Designing a minibinder against a polyketide cyclase

Target sequence: MTTYSQPAIIWPEKYTPGETDNYASNEVIIKDLSVLDVWEYLIDTKAWPTYYNNAENIVVGDGSQTKLAANATFVFDTFGFHVSSKVEEFELSNDGNLARLAWSGTFGEGDEFSDVYHAWLIENLPNNRVRILTEESQIGKLPQQLAQTLPNPMINGHQAWLVGLANSAKNKTSY

Starting binder sequence: MKKKLLEIKLKEFPKTGARLLAVQYEDEDTGDEYVLQKFIKPDDKDVYLSIDDFNEELIDEIEEYLAKNGFYLRVEED

Predicted structure:
């Protein structure tokens, strides 16, 4: 057994990949960018619509602030669904080299009720590079249908999210 | 984008037997890297990719890797 492994998403048992109805993983490694550069654009939901068109009408808590925090609740619209979410993981390491954000979310009603866990991991790598990983695991009838679609719409959406996030952080885009 | 293949691997989910195909490549114009990942259900031996998921530059290498590991690549046109 090796003494080192690359950090991975920490999955609550309910959402374990392979035991749910849909799962996607998206990852980029970007030169000349750091965890702290990216973290700013990820945790402030005011930034999201400026670089990712599939997130809109975002309200954190009572609406008095836009930044996510530990245990925060938030709602947003994505792909025509209204998602009710709670932040389940919110960490920035003391040395600033690793960050984690994850939320649970629900959308839909009745037979279309869906339950999801969406997680992010941001890690500084050697040679002034940053690794940005986002993964989502989903439970429900609609997630099951998405998993049968080629290409998987969640994979495409999350790729756009990652690229937009990285570009905004790299360019220091105003939001 | 010009793509340079860096690594192909299978990540395992030991609790379930699922696999995740991970294809890491570099955009030669920017030096940025991307990892295409495709989930493989437990007991599936067929891996389906649409032509839009990959360019043709990487398909032969992915097919060879999958074959060595007991999987079959199926490329579908949309």

The site runs along a target strand from Tyr23 to Lys31, with nearby loops around Pro17 and Leu150 and neighbouring helices and strands. The 78-residue binder pairs its backbone with target Glu27 and Ile29. All structures and binding effects here are computed, not measured. Each variant changes the binder, starting from the best design so far.

1. Problem: Binder Leu36 has no stable target contact, while Gln37 rests on target Ser25 and hydrogen-bonds to it. What do L36P and Q37S do? Solution: They are predicted to stabilize the complex, and both are kept. Ser37 bonds to the Ser25 backbone, and binder Asp52 and Asp53 reach target Pro151. A shorter side chain beside a rigid proline may seat the binder better, though neither change is tested alone.

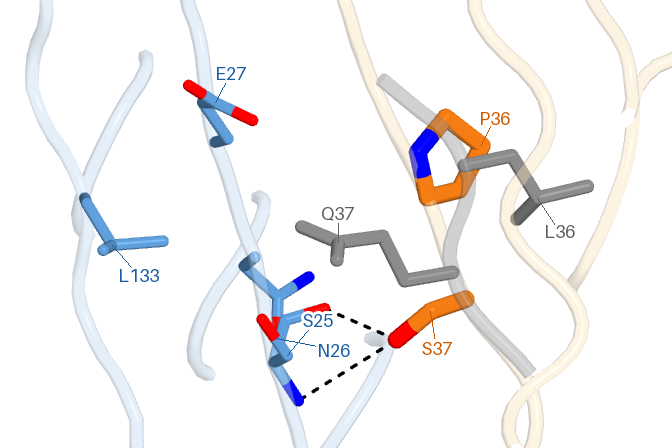
Q37S and L36P near target Ser25 and Glu27, with old side chains gray, new ones orange and target residues blue. Throughout, dashed lines are the polar contacts of just the one model drawn; the text follows the consensus of the predictions, so the two can differ.

2. Problem: Binder Asp32 touches target Ile30, bonds to the Lys31 backbone and forms a salt bridge with Lys170. Binder Asp78 lies against target Pro151. What follows from D32N and D78N? Solution: The predicted effect is neutral, and neither is kept. The amides preserve everything but the salt bridge, which suggests that this charge pair is dispensable.

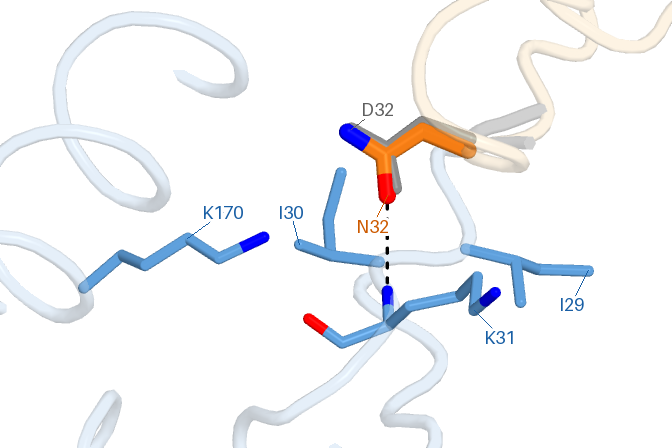
D32N beside target Ile30, Lys31 and Lys170.

3. Problem: Binder Asp32 has those same contacts, and Tyr48 grazes target Leu150. What if D32N comes with Y48T? Solution: The modelled interaction gets stronger, and both carry forward. Asn32 again gives up only the salt bridge, and Thr48 settles against Leu150, although other contacts with that target loop disappear. Since D32N was part of a neutral variant, the compact threonine is the likelier contributor, but it is not isolated.

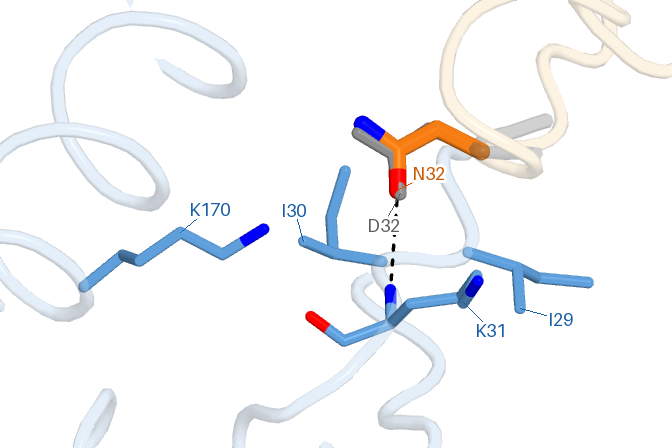
D32N with target Ile29, Ile30, Lys31 and Lys170.

4. Problem: Binder Lys15 forms a salt bridge with target Glu19, binder Asp44 has no lasting contact, and Asp53 brushes target Pro151 and Asn156. How do K15E, D44E and D53N fare? Solution: Predicted stability is about the same, so the best design so far stands. Glu15 loses the salt bridge, while Asn53 gains a hydrogen bond to Asn156. These may cancel, or both may matter little.

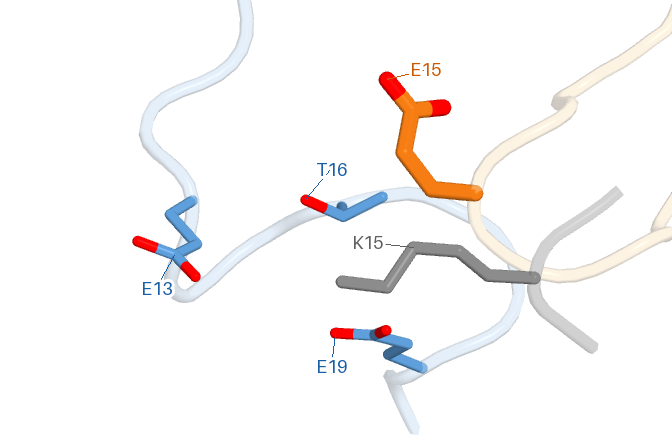
K15E near target Glu13, Thr16 and Glu19.

5. Problem: Binder Asn32 holds target Ile30 and Lys31, Tyr34 covers target Val28, and Glu76 meets target Leu150. What happens with N32Q, Y34I and E76R? Solution: The predicted effect is strongly negative, and the variant is dropped. Gln32 loses the bond to the Lys31 backbone, Ile34 only skims Val28, and Arg76 still meets Leu150. A looser grip on the target strand is a plausible cause.

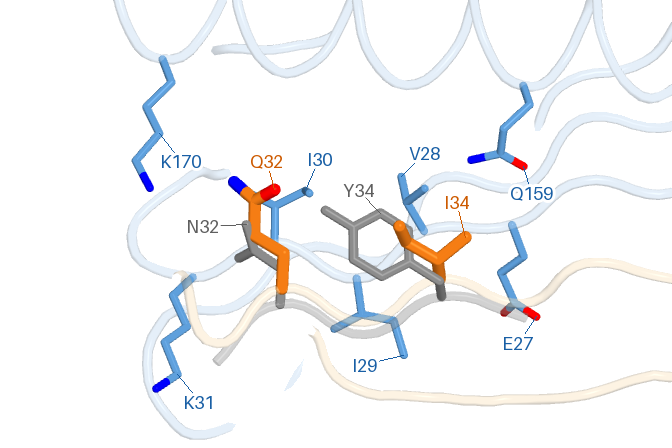
N32Q and Y34I along target Val28, Ile30 and Lys31.

6. Problem: Binder Glu7 has no regular partner, Phe13 sits against target Pro17 and Tyr23, and Lys38 lightly touches target Leu150. What do E7H, F13L and K38R bring? Solution: They are predicted to destabilize the complex greatly and are discarded. Leu13 keeps both partners and adds target Gly18, His7 and Arg38 touch little or nothing, and binder Ser50 and Glu76 leave Leu150. Losing an aromatic ring suited to proline and tyrosine may matter, but the contacts do not settle the cause.

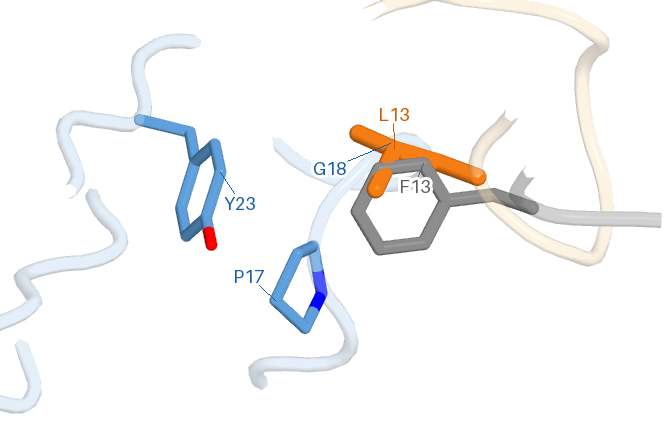
F13L beside target Pro17, Gly18 and Tyr23.

7. Problem: Binder Tyr34 lies on target Val28, and Asp53 hardly reaches target Pro151 and Asn156. What about Y34F and D53N? Solution: The modelled interaction holds level, and neither is adopted. Phe34 still covers Val28, and Asn53 bonds to Asn156. The ring appears sufficient at position 34 without its hydroxyl.

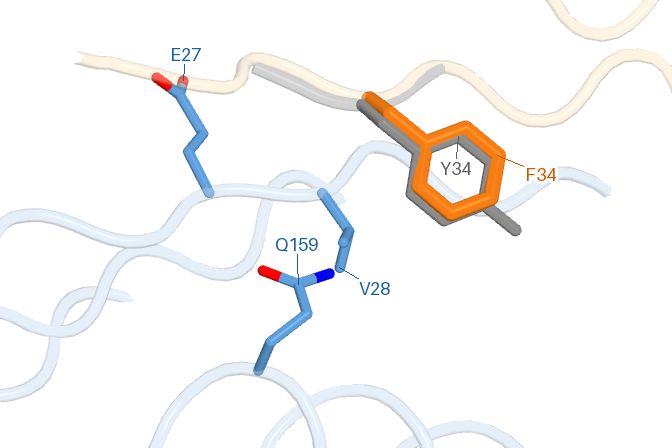
Y34F near target Glu27, Val28 and Gln159.

8. Problem: Binder Asp52, Leu58 and Glu77 all lack persistent target contacts. What comes of D52Q, L58F and E77V? Solution: The predicted effect is positive, and all three are kept. Only Gln52 reaches the target, faintly, at Pro151. Elsewhere, binder Thr16 and Phe39 engage target Pro17, and binder Ser50 regains Pro151. The benefit may be indirect, through the binder's own packing or its reduced negative charge.

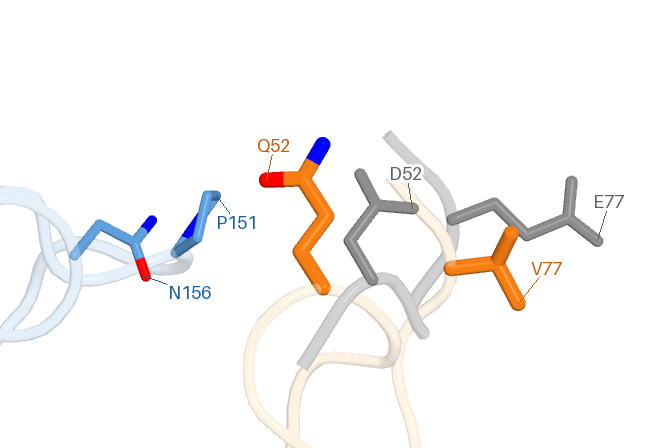
D52Q and E77V, with target Pro151 and Asn156.

9. Problem: Binder Glu33 pairs backbones with target Ile29 and forms a salt bridge with target Arg129. Binder Val35 pairs with target Glu27. How do E33L and V35I affect this? Solution: The modelled interaction gets weaker, so both are set aside. The backbone pairing survives, but leucine cannot make the salt bridge, and binder Thr16 and Phe39 release target Pro17. The lost charge pair is a likely contributor.

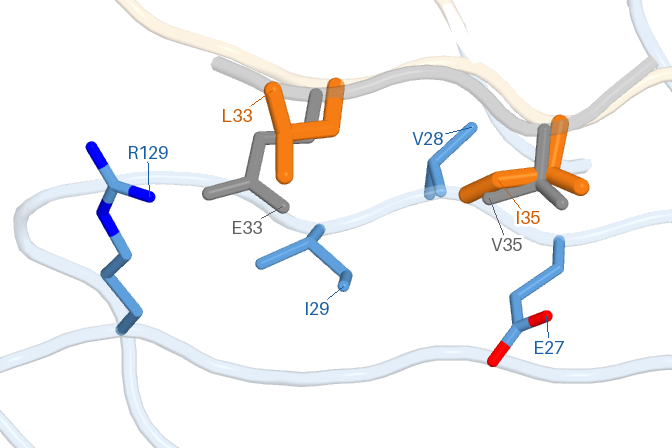
E33L and V35I beside target Glu27, Ile29 and Arg129.

10. Problem: Binder Asn32 bonds to target Lys31, Glu33 to target Ile29 and Arg129, and Glu76 touches target Leu150. What results from N32Y, E33L and E76M? Solution: The variant is predicted to destabilize the complex sharply and is not kept. Tyr32 reaches target Val28 and Asn167, and Met76 stays on Leu150, but the Lys31 bond and Arg129 salt bridge vanish. The added contacts apparently cannot replace these polar links.

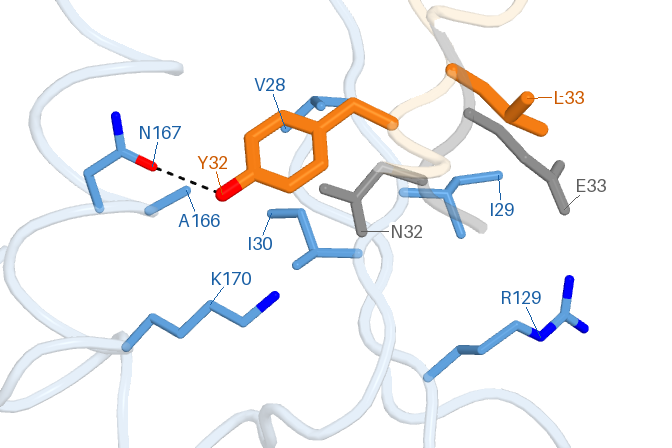
N32Y and E33L among target Val28, Ile30, Arg129 and Asn167.

11. Problem: Binder Leu20 rests on target Ser25, and Ser50 on target Leu150 and Pro151. What is the effect of L20F and S50A? Solution: The modelled interaction gets much weaker, and both are dropped. Phe20 adds contact with target Tyr23, while Ala50 retains only a faint touch on Leu150. The ring may crowd the strand, or the loop may need serine's hydroxyl; this variant cannot separate the two.

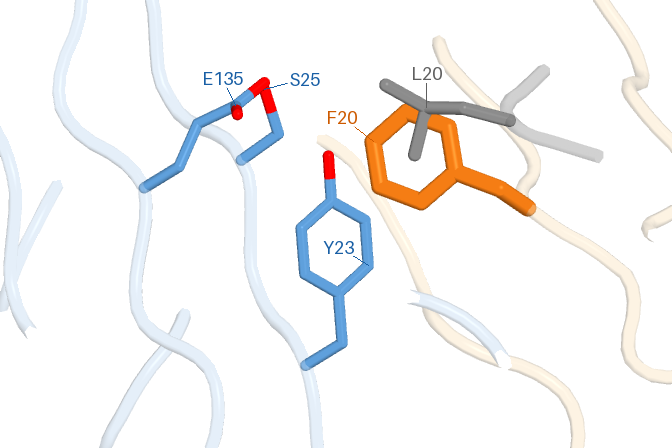
L20F near target Tyr23, Ser25 and Glu135.

12. Problem: Binder Lys15 now forms a salt bridge with target Glu13, Val35 lies against target Glu27, and Asp78 against target Pro151. How do K15H, V35A and D78L fare? Solution: The predicted effect is large and negative, so none is kept. His15 bonds to target Glu19, and Leu78 touches target Leu150 and Pro151. Ala35 keeps its backbone bond but loses its packing, and binder Glu33 parts from target Arg129. Valine's branched side chain may help brace the strand pairing.

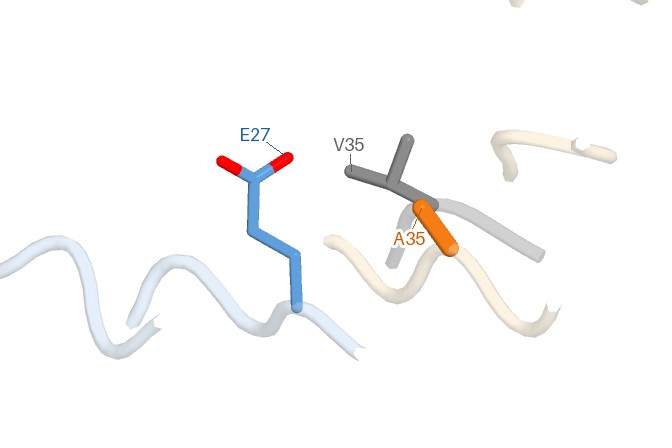
V35A beside target Glu27.

13. Problem: Binder Glu33 engages target Ile29 and Arg129, and Glu76 rests on target Leu150. What do E33D and E76P do? Solution: Predicted stability is essentially unchanged, and the best design so far stays. Asp33 preserves the backbone bond and salt bridge, and Pro76 still touches Leu150. Charge seems to matter more than length at position 33, and little at position 76.

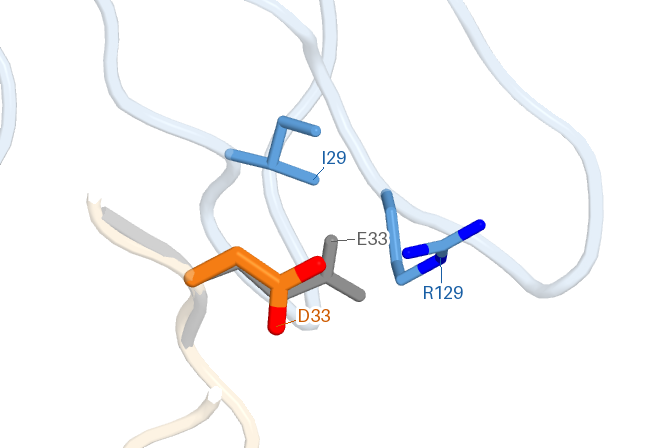
E33D with target Ile29 and Arg129.

14. Problem: Binder Lys11 has no stable contact, Asp53 skims target Pro151, Asn152 and Asn156, and Asp78 touches target Pro151. What follows from K11R, D53N and D78N? Solution: They are predicted to stabilize the complex, and all carry forward. Arg11 bonds to target Tyr23 and forms a salt bridge with target Glu135, despite the target's nearby Arg131. Asn53 bonds to Asn156, and Asn78 to the target's Leu150 backbone. Both amides appeared in neutral variants, so arginine's long reach and multiple hydrogen-bond donors may contribute most, though it is never tested alone.

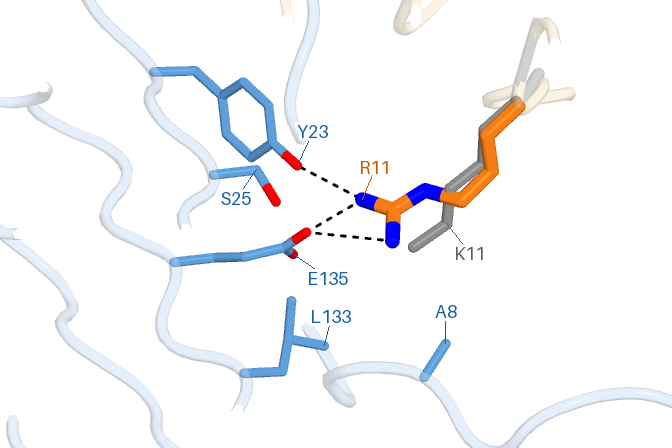
K11R near target Tyr23, Leu133 and Glu135.

15. Problem: Binder Lys15 touches target Thr16, Asn32 holds target Ile30 and Lys31, and Tyr34 covers target Val28. What about K15N, N32V and Y34L? Solution: The modelled interaction gets far weaker, and the variant is discarded. Asn15 loses contact, Val32 drops the Lys31 bond, and Leu34 only grazes Val28. The resemblance to variant 5 suggests that the bond, the ring or both are important.

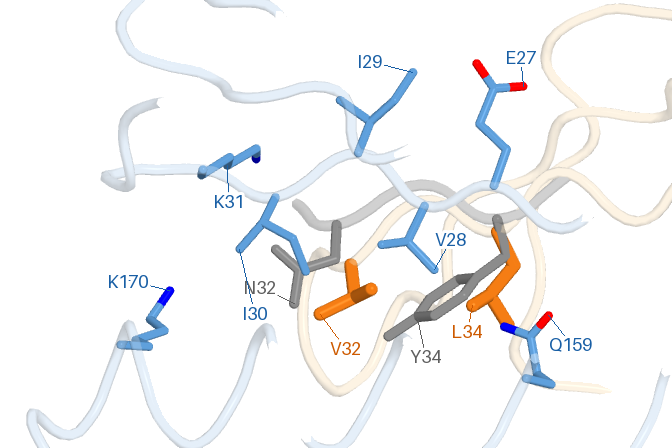
N32V and Y34L along target Val28, Ile30 and Lys31.

16. Problem: Binder Glu33 holds target Ile29 and Arg129, and Ser37 bonds to the backbone of target Ser25. What happens with E33F and S37I? Solution: The predicted effect is strongly negative, and neither is kept. All those links disappear, including the backbone pairing with Ile29. Phe33 merely brushes target Val28, and Ile37 target Ile155. Bulky nonpolar groups probably disturb the fit along the strand.

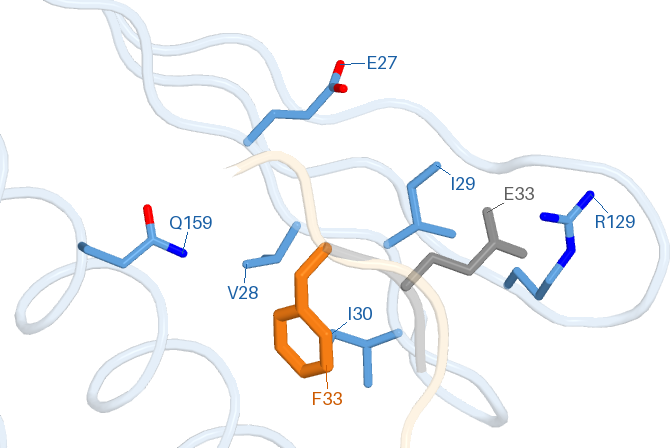
E33F near target Val28, Ile29 and Arg129.

The best design overall is variant 14, which carries K11R, D32N, L36P, Q37S, Y48T, D52Q, D53N, L58F, E77V and D78N. It is predicted to form a far more stable complex than the starting binder, and its interface is modelled with confidence.

Final binder sequence: MKKKLLEIKLREFPKTGARLLAVQYEDEDTGNEYVPSKFIKPDDKDVTLSIQNFNEEFIDEIEEYLAKNGFYLRVEVN

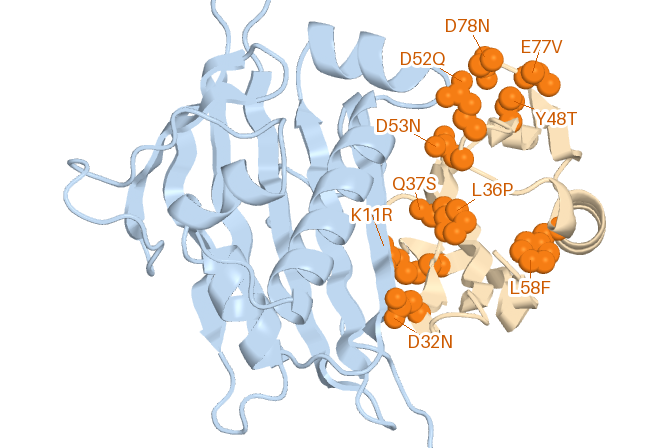
The final complex, with the target pale blue, the binder pale orange and side chains that differ from the start as orange spheres.

What does this target want from a binder? Since changes came in groups, individual roles are inferred. Along the target strand, the predictions favor backbone pairing through binder positions 33 and 35. Around that pairing they favor a short polar residue at 32 for target Lys31, an acid at 33 for target Arg129, an aromatic ring at 34 over target Val28, valine at 35, and serine at 37 after a proline.

To one side, the favored design sets binder Phe13 and Phe39 against target Pro17 and Tyr23, with binder Arg11 reaching target Glu135. At the target's Leu150 loop and Asn156, it uses compact polar binder residues: Thr48, Ser50, Asn53 and Asn78.

The predictions disfavor nonpolar residues at binder position 33, aliphatic ones at 34, and replacements at 32 that lose the hydrogen bond. Leucine at 13, phenylalanine at 20, alanine at 35 or 50, and isoleucine at 37 also call for caution, as each belongs to a variant with much weaker predicted binding.